# Reshaping a nanobody against a cupin barrel

Our target is a Cupin 2 conserved barrel domain-containing protein from the Parcubacteria group, or possibly one domain of it. The site we are looking at spans a helix, several strands and their neighboring loops, and it mixes charged and hydrophobic side chains.

The target sequence: MKDCVLIRKKEVNNVLALEPMRGKRQLEPFRALFLSKKIPFGIMEDHEVSEAEAEVHKHEADLWIGLEGKAEFIYGGELVEPWIREGTHSNELGGEDIKGGTKVVLKAGDILYIPAGQPHMHTSSKTARMLIIKIPER

Our starting binder, a 118-residue nanobody: EVQLQESGGGLVQAGGSLRLSCAASGSILRRFDVGWYRQAPGKQREVVAVIYTGGNTYYVDSVKGRFTISRDNAKNTVYLQMNSLKPEDTAVYYCNVFYVDSLDFDEWGKGTLVTVSS

Predicted structure:
Amino acid sequence: MKDCVLIRKKEVNNVLALEPMRGKRQLEPFRALFLSKKIPFGIMEDHEVSEAEAEVHKHEADLWIGLEGKAEFIYGGELVEPWIREGTHSNELGGEDIKGGTKVVLKAGDILYIPAGQPHMHTSSKTARMLIIKIPER
Amino acid sequence: EVQLQESGGGLVQAGGSLRLSCAASGSILRRFDVGWYRQAPGKQREVVAVIYTGGNTYYVDSVKGRFTISRDNAKNTVYLQMNSLKPEDTAVYYCNVFYVDSLDFDEWGKGTLVTVSS
Repeated sequence: MKDCVLIRKKEVNNVLALEPMRGKRQLEPFRALFLSKKIPFGIMEDHEVSEAEAEVHKHEADLWIGLEGKAEFIYGGELVEPWIREGTHSNELGGEDIKGGTKVVLKAGDILYIPAGQPHMHTSSKTARMLIIKIPER
Repeated sequence: EVQLQESGGGLVQAGGSLRLSCAASGSILRRFDVGWYRQAPGKQREVVAVIYTGGNTYYVDSVKGRFTISRDNAKNTVYLQMNSLKPEDTAVYYCNVFYVDSLDFDEWGKGTLVTVSS
């Protein structure tokens, strides 16, 4: 049985005060806690990202919650040049782009639910930080 | 399945250097984001350094200026060069491969012990 984990607002604020890094990263120490199976979520940072890999999760939904800044999402449509992500037992696809998807901006406080099987990608021209929670689906 | 082999750990005096290696068999590491993490006895596993597929790197503050993560795609290997080692660097060091865009996949190596004596 896993332990309960409490993360205080100050711990989140300390992480959000980190200097951004050009590109994408998952913010520490939450990434380490996720990898240790302590929590089912992370904090994604997109900083000065103009191009991104598109992705599909076949058996998990994403719940995205804006924390800081604005991220541009494209979801739905079809993956362009899809490929199977190695190691994932074909459960994860990558893609070069999305054709025909819906474009939205996710701002701080916004919530975006992406069901399993839906293509999506995200970018930001400045700094965006978002809570990302993985939800298993049937 | 991605199978990872760490090497390069051992006993070293404070102020010394070690280079850790993380090599994959049957997989191409340049397609993964790769991180080094460490775990001291009784403590939570913590990040040390990450190298992303785009080449950018991240270091925890306690190792900045002392440790360098690098990637040699020709050798299918990621390195952690550890200089100016301190007793508080003593831990089991693990490599982890993942996709930065996803929380749906990662694989750990078995770890390599680094002991820094005063």

Every structure and binding effect here is inferred by computation rather than observed. Numbering runs sequentially along each chain, not by an antibody scheme. Each round mutates the baseline, our best binder so far.

## Round 1: D101→G and L103→T

We begin in the binder's CDR3 loop. D101 rests on target K24, near the acidic E53 and E55, while L103 sits against target F34, F41, I132 and K134. In predicted binding, the advantage goes to the baseline.

G101 makes a backbone hydrogen bond to target K134. T103 bonds to target E60 but gives up F41 and I132. Lost packing may explain the result, though we cannot blame either mutation alone.

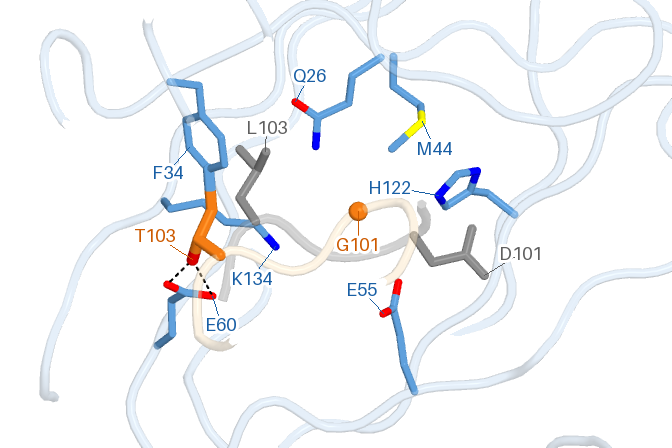
L103→T and D101→G near target F34, E60 and K134, with old side chains gray, new ones orange and target residues blue. In every panel, a dashed line is a polar contact in that particular model; some don't hold up in repeat predictions, and the text doesn't count them.

## Round 2: F98→Y, D101→R and D104→H

F98 touches target R31, and D101 touches target K24. D104 hydrogen-bonds to target H57 and forms a salt bridge with K134. When we examine the variant, modelled binding is greatly diminished.

Y98 adds contact with target Q26, and R101 lies against target K24, E53 and E55. H104, however, only grazes the surface. Losing the aspartate's polar bonds with nothing in return is a plausible cost.

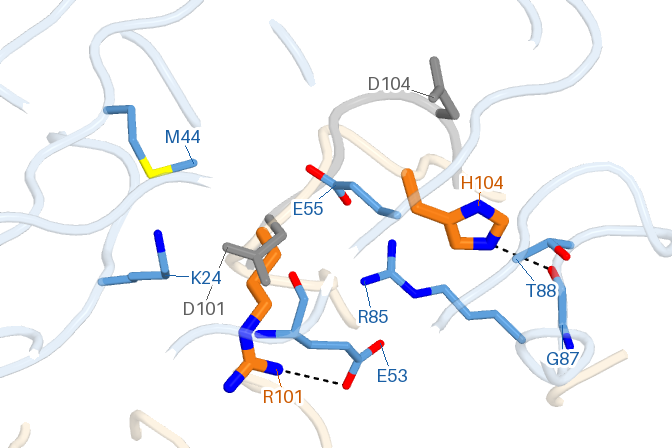
D101→R and D104→H, with target K24, E53, E55 and G87.

## Round 3: F98→Y and L103→T

Now we pair two mutations we have already seen. F98 starts on target R31, and L103 on the patch around target F34. The computed call is that binding is up, and this becomes our baseline.

Y98 reaches target L35 as well as R31. T103 keeps target F34 and K134 and hydrogen-bonds to E60, which suggests that threonine suits this border between oily and charged surfaces. Notice that both mutations also appear in losing variants, so their company matters.

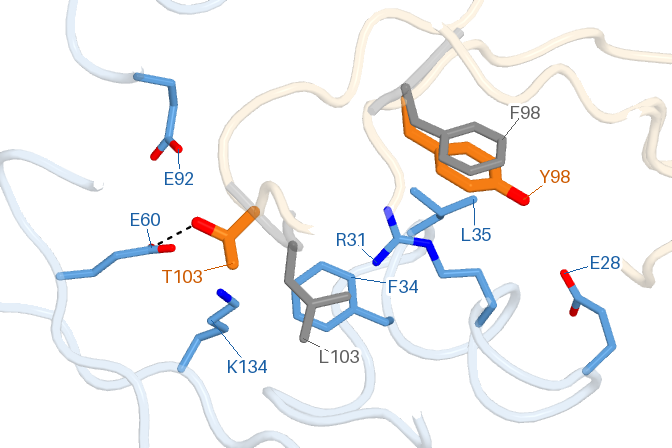
L103→T and F98→Y, with target R31, F34, L35 and E60.

## Round 4: Y98→A, T103→P and F105→Y

Y98 leans on target R31 and L35, T103 holds its bond to target E60, and F105 touches target G87. What these mutations do to predicted binding is strengthen it, so we carry all three forward.

A98 makes little contact, and P103 keeps only target F34, but Y105 settles against target T88, N91 and E92. Tyrosine's hydroxyl may suit that polar patch, and proline may stiffen the loop. Their contributions cannot be separated here.

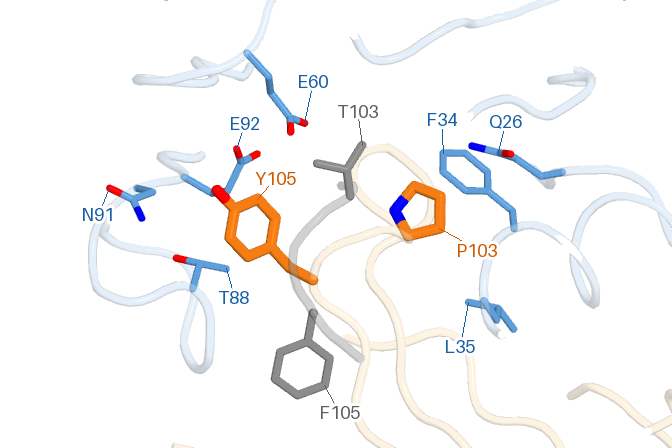
F105→Y and T103→P, with target F34, T88, N91 and E92.

## Round 5: Y58→H and A98→M

Y58, in CDR2, lies against target E28, while A98 just brushes target R31 and L35. The predicted outcome is a large loss of affinity.

H58 still touches target E28, and M98 presses on target Q26 and R31. Farther along the loop, D104 loses its backbone bond to target K37, and D106 leaves target L35. Perhaps the longer side chain at 98 shifts CDR3, although the histidine could also contribute.

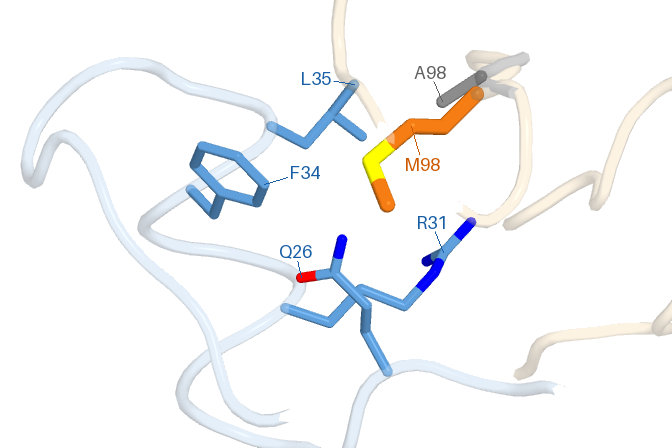
A98→M, with target Q26, R31, F34 and L35.

## Round 6: D101→G and D104→S

In the current baseline, D101 forms a salt bridge with target R85 but sits against the acidic E55. D104 has a backbone bond to target K37 and lies near another acid, E60. The modelled binding advantage goes to the variant, our new baseline.

G101 keeps a backbone bond to target K134, and S104 hydrogen-bonds to target E60. Between them, S102 gains packing against target E92, and P103 against target K134. Trading charge repulsion for a hydrogen bond at 104 is a likely benefit, but glycine's share is unclear.

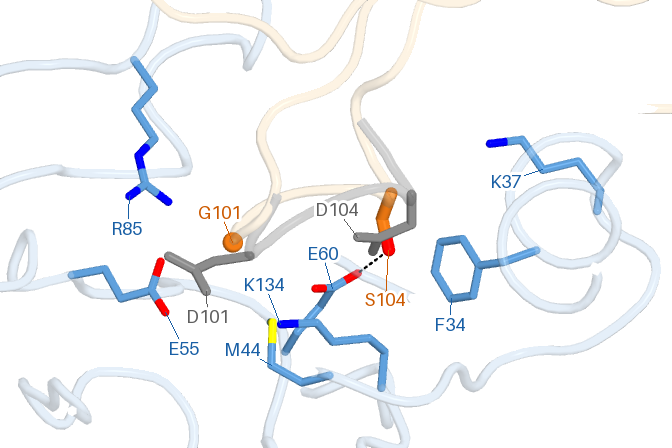
D101→G and D104→S, with target E55, E60, R85 and K134.

## Round 7: Y52→R, Y105→W and D106→L

Y52, in CDR2, covers target M21 and R25, and Y105 occupies its polar patch. D106 touches target L35 and pairs with K37. With these mutations, computed binding is sharply diminished.

R52 puts a positive charge beside target R25, W105 finds no lasting contact, and L106 cannot form the salt bridge. V100 also loses its backbone bond to target Q26. Any of these could hurt.

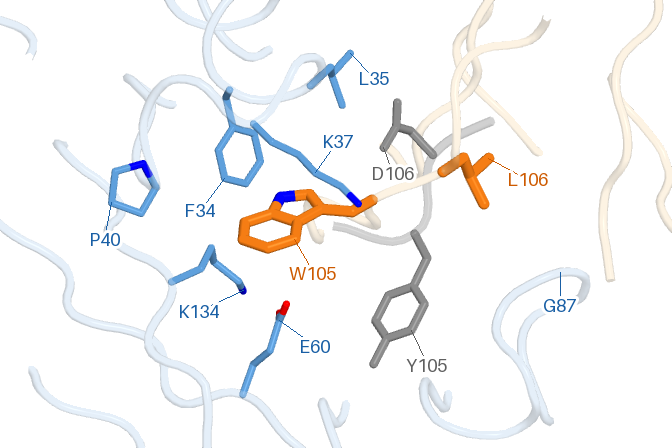
Y105→W and D106→L, with target L35, K37 and G87.

## Round 8: Y52→F and D106→K

Again we start from Y52 on target M21 and R25, and D106 paired with target K37. The call for predicted binding is down, by a long way.

F52 preserves the ring's contacts, whereas K106 lies against target L35 and K37, replacing opposite charges with two lysines. That reversal is the natural suspect, though the missing hydroxyl at 52 may matter too. The bond from V100 to target Q26 disappears again.

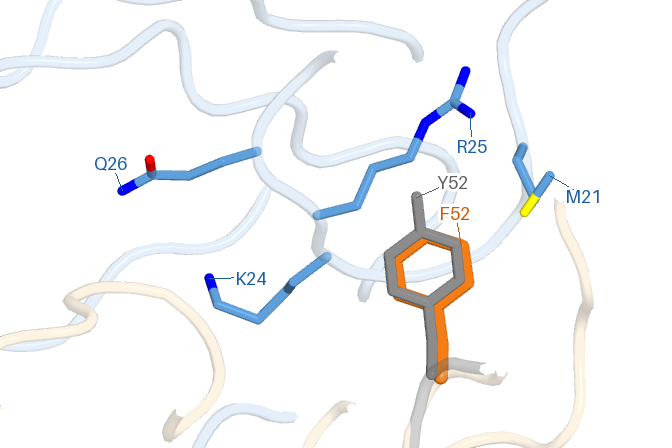
Y52→F, with target M21, K24, R25 and Q26.

## Round 9: F32→L, Y52→F and S102→T

F32, in CDR1, skims target E86, and Y52 rests on target M21 and R25. S102 hydrogen-bonds to target R85 and E92. The expected effect on binding is to weaken it.

L32 has no stable partner, and F52 packs as before. T102 loses both hydrogen bonds and touches target I132 instead, while V100 lets go of target R25 and Q26. Threonine's extra methyl may reorient this stretch, although V100 loosens in every variant that replaces Y52.

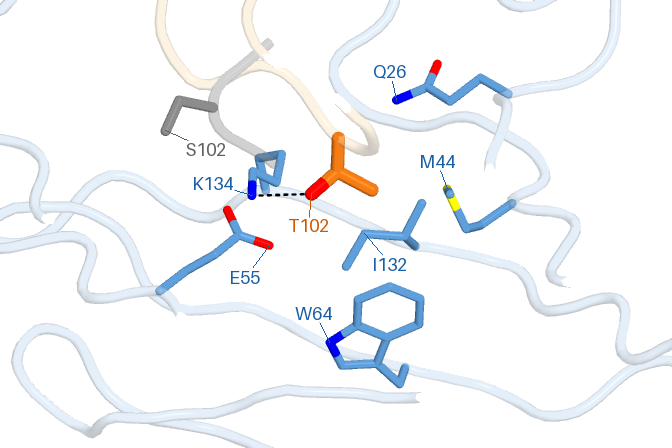
S102→T, with the old binder laid onto the new pose, near target Q26, I132 and K134.

## Round 10: R31→W and Y99→K

The binder's own R31, in CDR1, barely reaches target W83. Y99 lies across target R85, E86 and T88 and bonds to the backbone of E86. The prediction is a steep loss of affinity.

W31 makes no steady contact, K99 only brushes target E86 and T88, and neighboring V100 loses much of its grip. A flexible lysine probably cannot replace the broad ring that rests on this target loop.

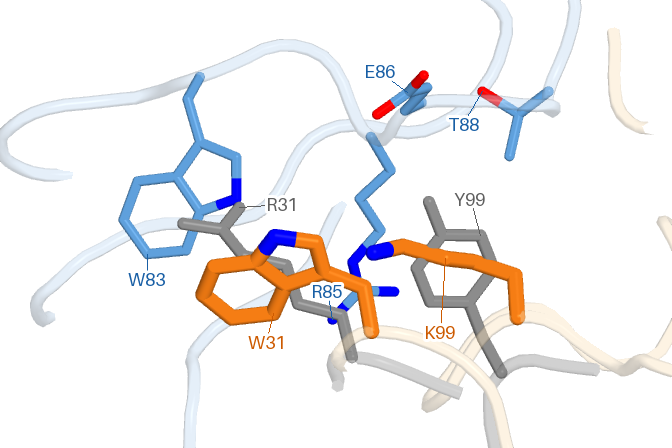
Y99→K and R31→W, with target W83, R85, E86 and T88.

## Round 11: G26→K, N96→T and G101→K

G26, in CDR1, lightly touches target E86, and N96, in CDR3, grazes target R31 and L35. G101 has its backbone bond to target K134. In computed binding, the baseline has the advantage.

K26 and T96 make little or no contact. K101 touches target K24 and E55 and bonds to the backbone of E53, but it loses the K134 bond and approaches the positive R85. Those costs may outweigh the new contacts.

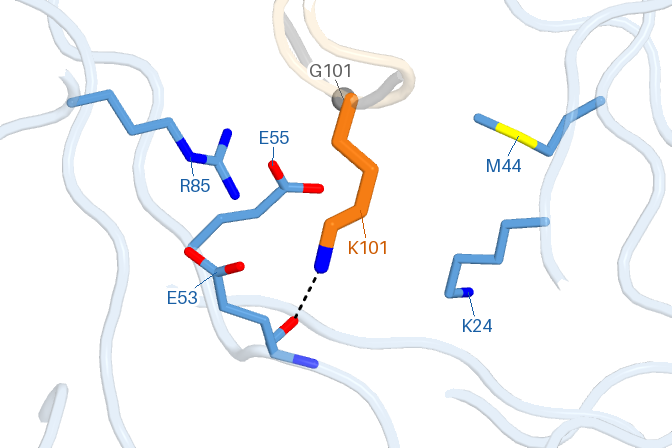
G101→K, with target K24, E53, E55 and R85.

## Round 12: I28→R and V50→W

Both residues make only glancing contact: I28, in CDR1, with target E86, and V50, in CDR2, with target E28 and R31. On examination, predicted binding is much diminished.

R28 remains peripheral, while W50 hydrogen-bonds to target E28 and packs against R31 and L35. These contacts do not explain the loss. Tryptophan may simply be too bulky here.

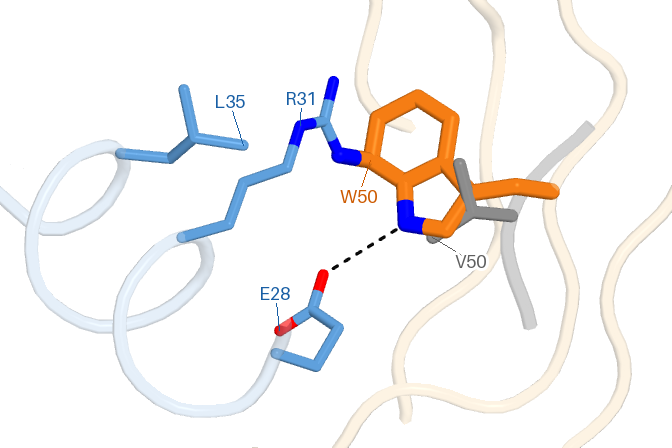
V50→W, with target E28, R31 and L35.

## Round 13: Y58→F and G101→D

Y58 rests on target E28, and G101 bonds through its backbone to target K134. The call for modelled binding is roughly flat, so the baseline stays.

F58 keeps the contact with target E28, suggesting that the hydroxyl is dispensable. D101 gains a salt bridge to target K24 but sits against E55, so attraction and repulsion may cancel. This cautions us against crediting glycine alone for round 6.

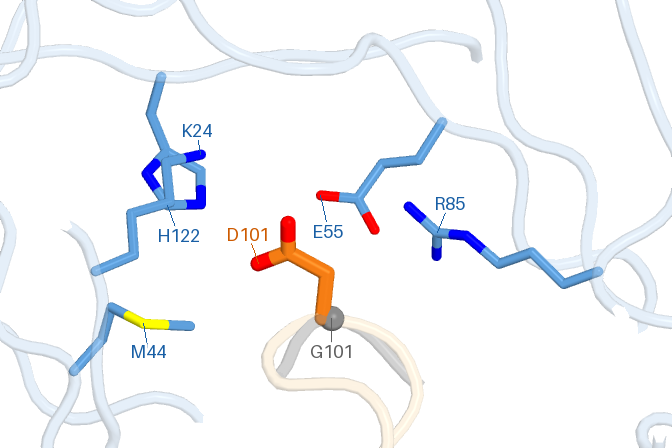
G101→D, with target K24, E55 and R85.

## Round 14: D33→W and P103→E

D33, in CDR1, hardly touches target R31, while P103 nestles against target F34 and K134. What this pair does to predicted binding is weaken it.

W33 spreads over target K24, R25, Q26, R31 and M44, and V100 loses its contact with K24 and R25. E103 leaves target F34 for a salt bridge with R31. The new contacts seem to come at the expense of useful old ones.

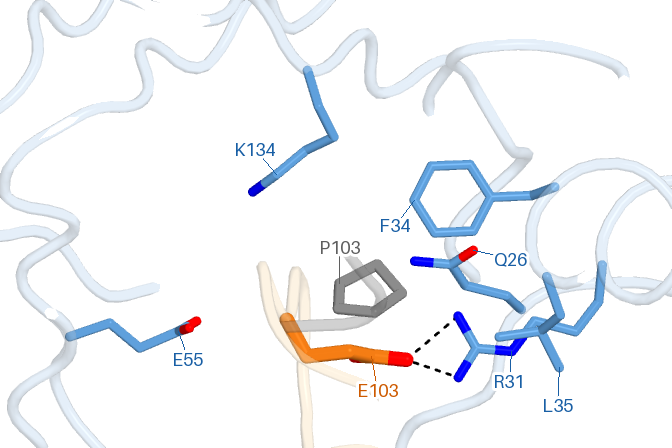
P103→E, with target R31, F34 and K134.

## Round 15: V100→W and Y105→S

V100 fits against target K24, R25 and M44, with its backbone bonded to Q26. Y105 lies on target T88, N91 and E92. The computed outcome is a large loss of affinity.

W100 packs against target Q26 and M44, and S105 holds no steady contact. S104 also loses its bond to target E60. Added bulk at one position and a missing ring at the other probably unsettle the loop between them.

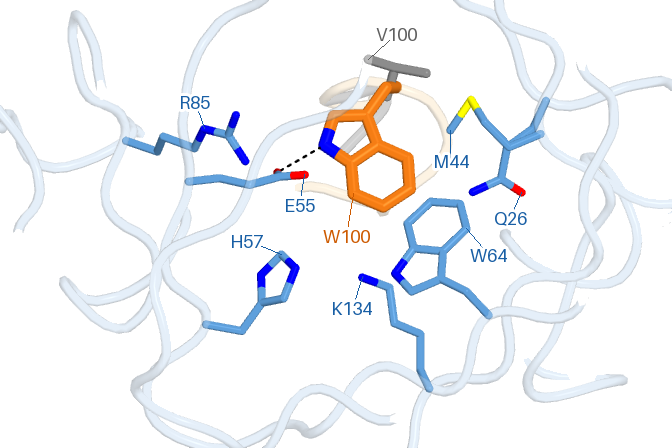
V100→W, with target Q26 and M44.

## What this target wants

Our best design is the one from round 6, carrying F98→A, D101→G, L103→P, D104→S and F105→Y. It is predicted to bind far better than the start, and its interface is modelled with confidence.

Its sequence: EVQLQESGGGLVQAGGSLRLSCAASGSILRRFDVGWYRQAPGKQREVVAVIYTGGNTYYVDSVKGRFTISRDNAKNTVYLQMNSLKPEDTAVYYCNVAYVGSPSYDEWGKGTLVTVSS

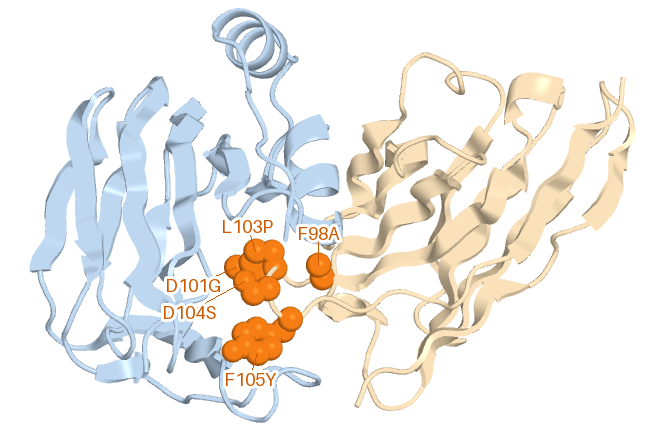
The final complex, with the target pale blue, the binder pale orange and side chains that differ from the start as orange spheres.

The predictions favor an interface carried by CDR3, with tyrosines at binder positions 99 and 105 lying on the target's R85 to E92 stretch. Between them they favor compact residues: valine at 100 by target K24 to Q26, proline at 103 on target F34, and serines at 102 and 104 to hydrogen-bond with charged neighbors. Position 101 appears to accept glycine or aspartate, and alanine suffices at 98.

Around that loop, they favor keeping binder Y52 on target M21 and R25, a tyrosine or phenylalanine at 58, and an acid at 106 facing target K37. Because the mutations come in groups, each preference remains an inference.

The things to avoid, by these predictions, are positive charges beside target R25, K37 or R85, and bulky replacements that crowd target Q26 or displace binder V100, even when they add contacts of their own.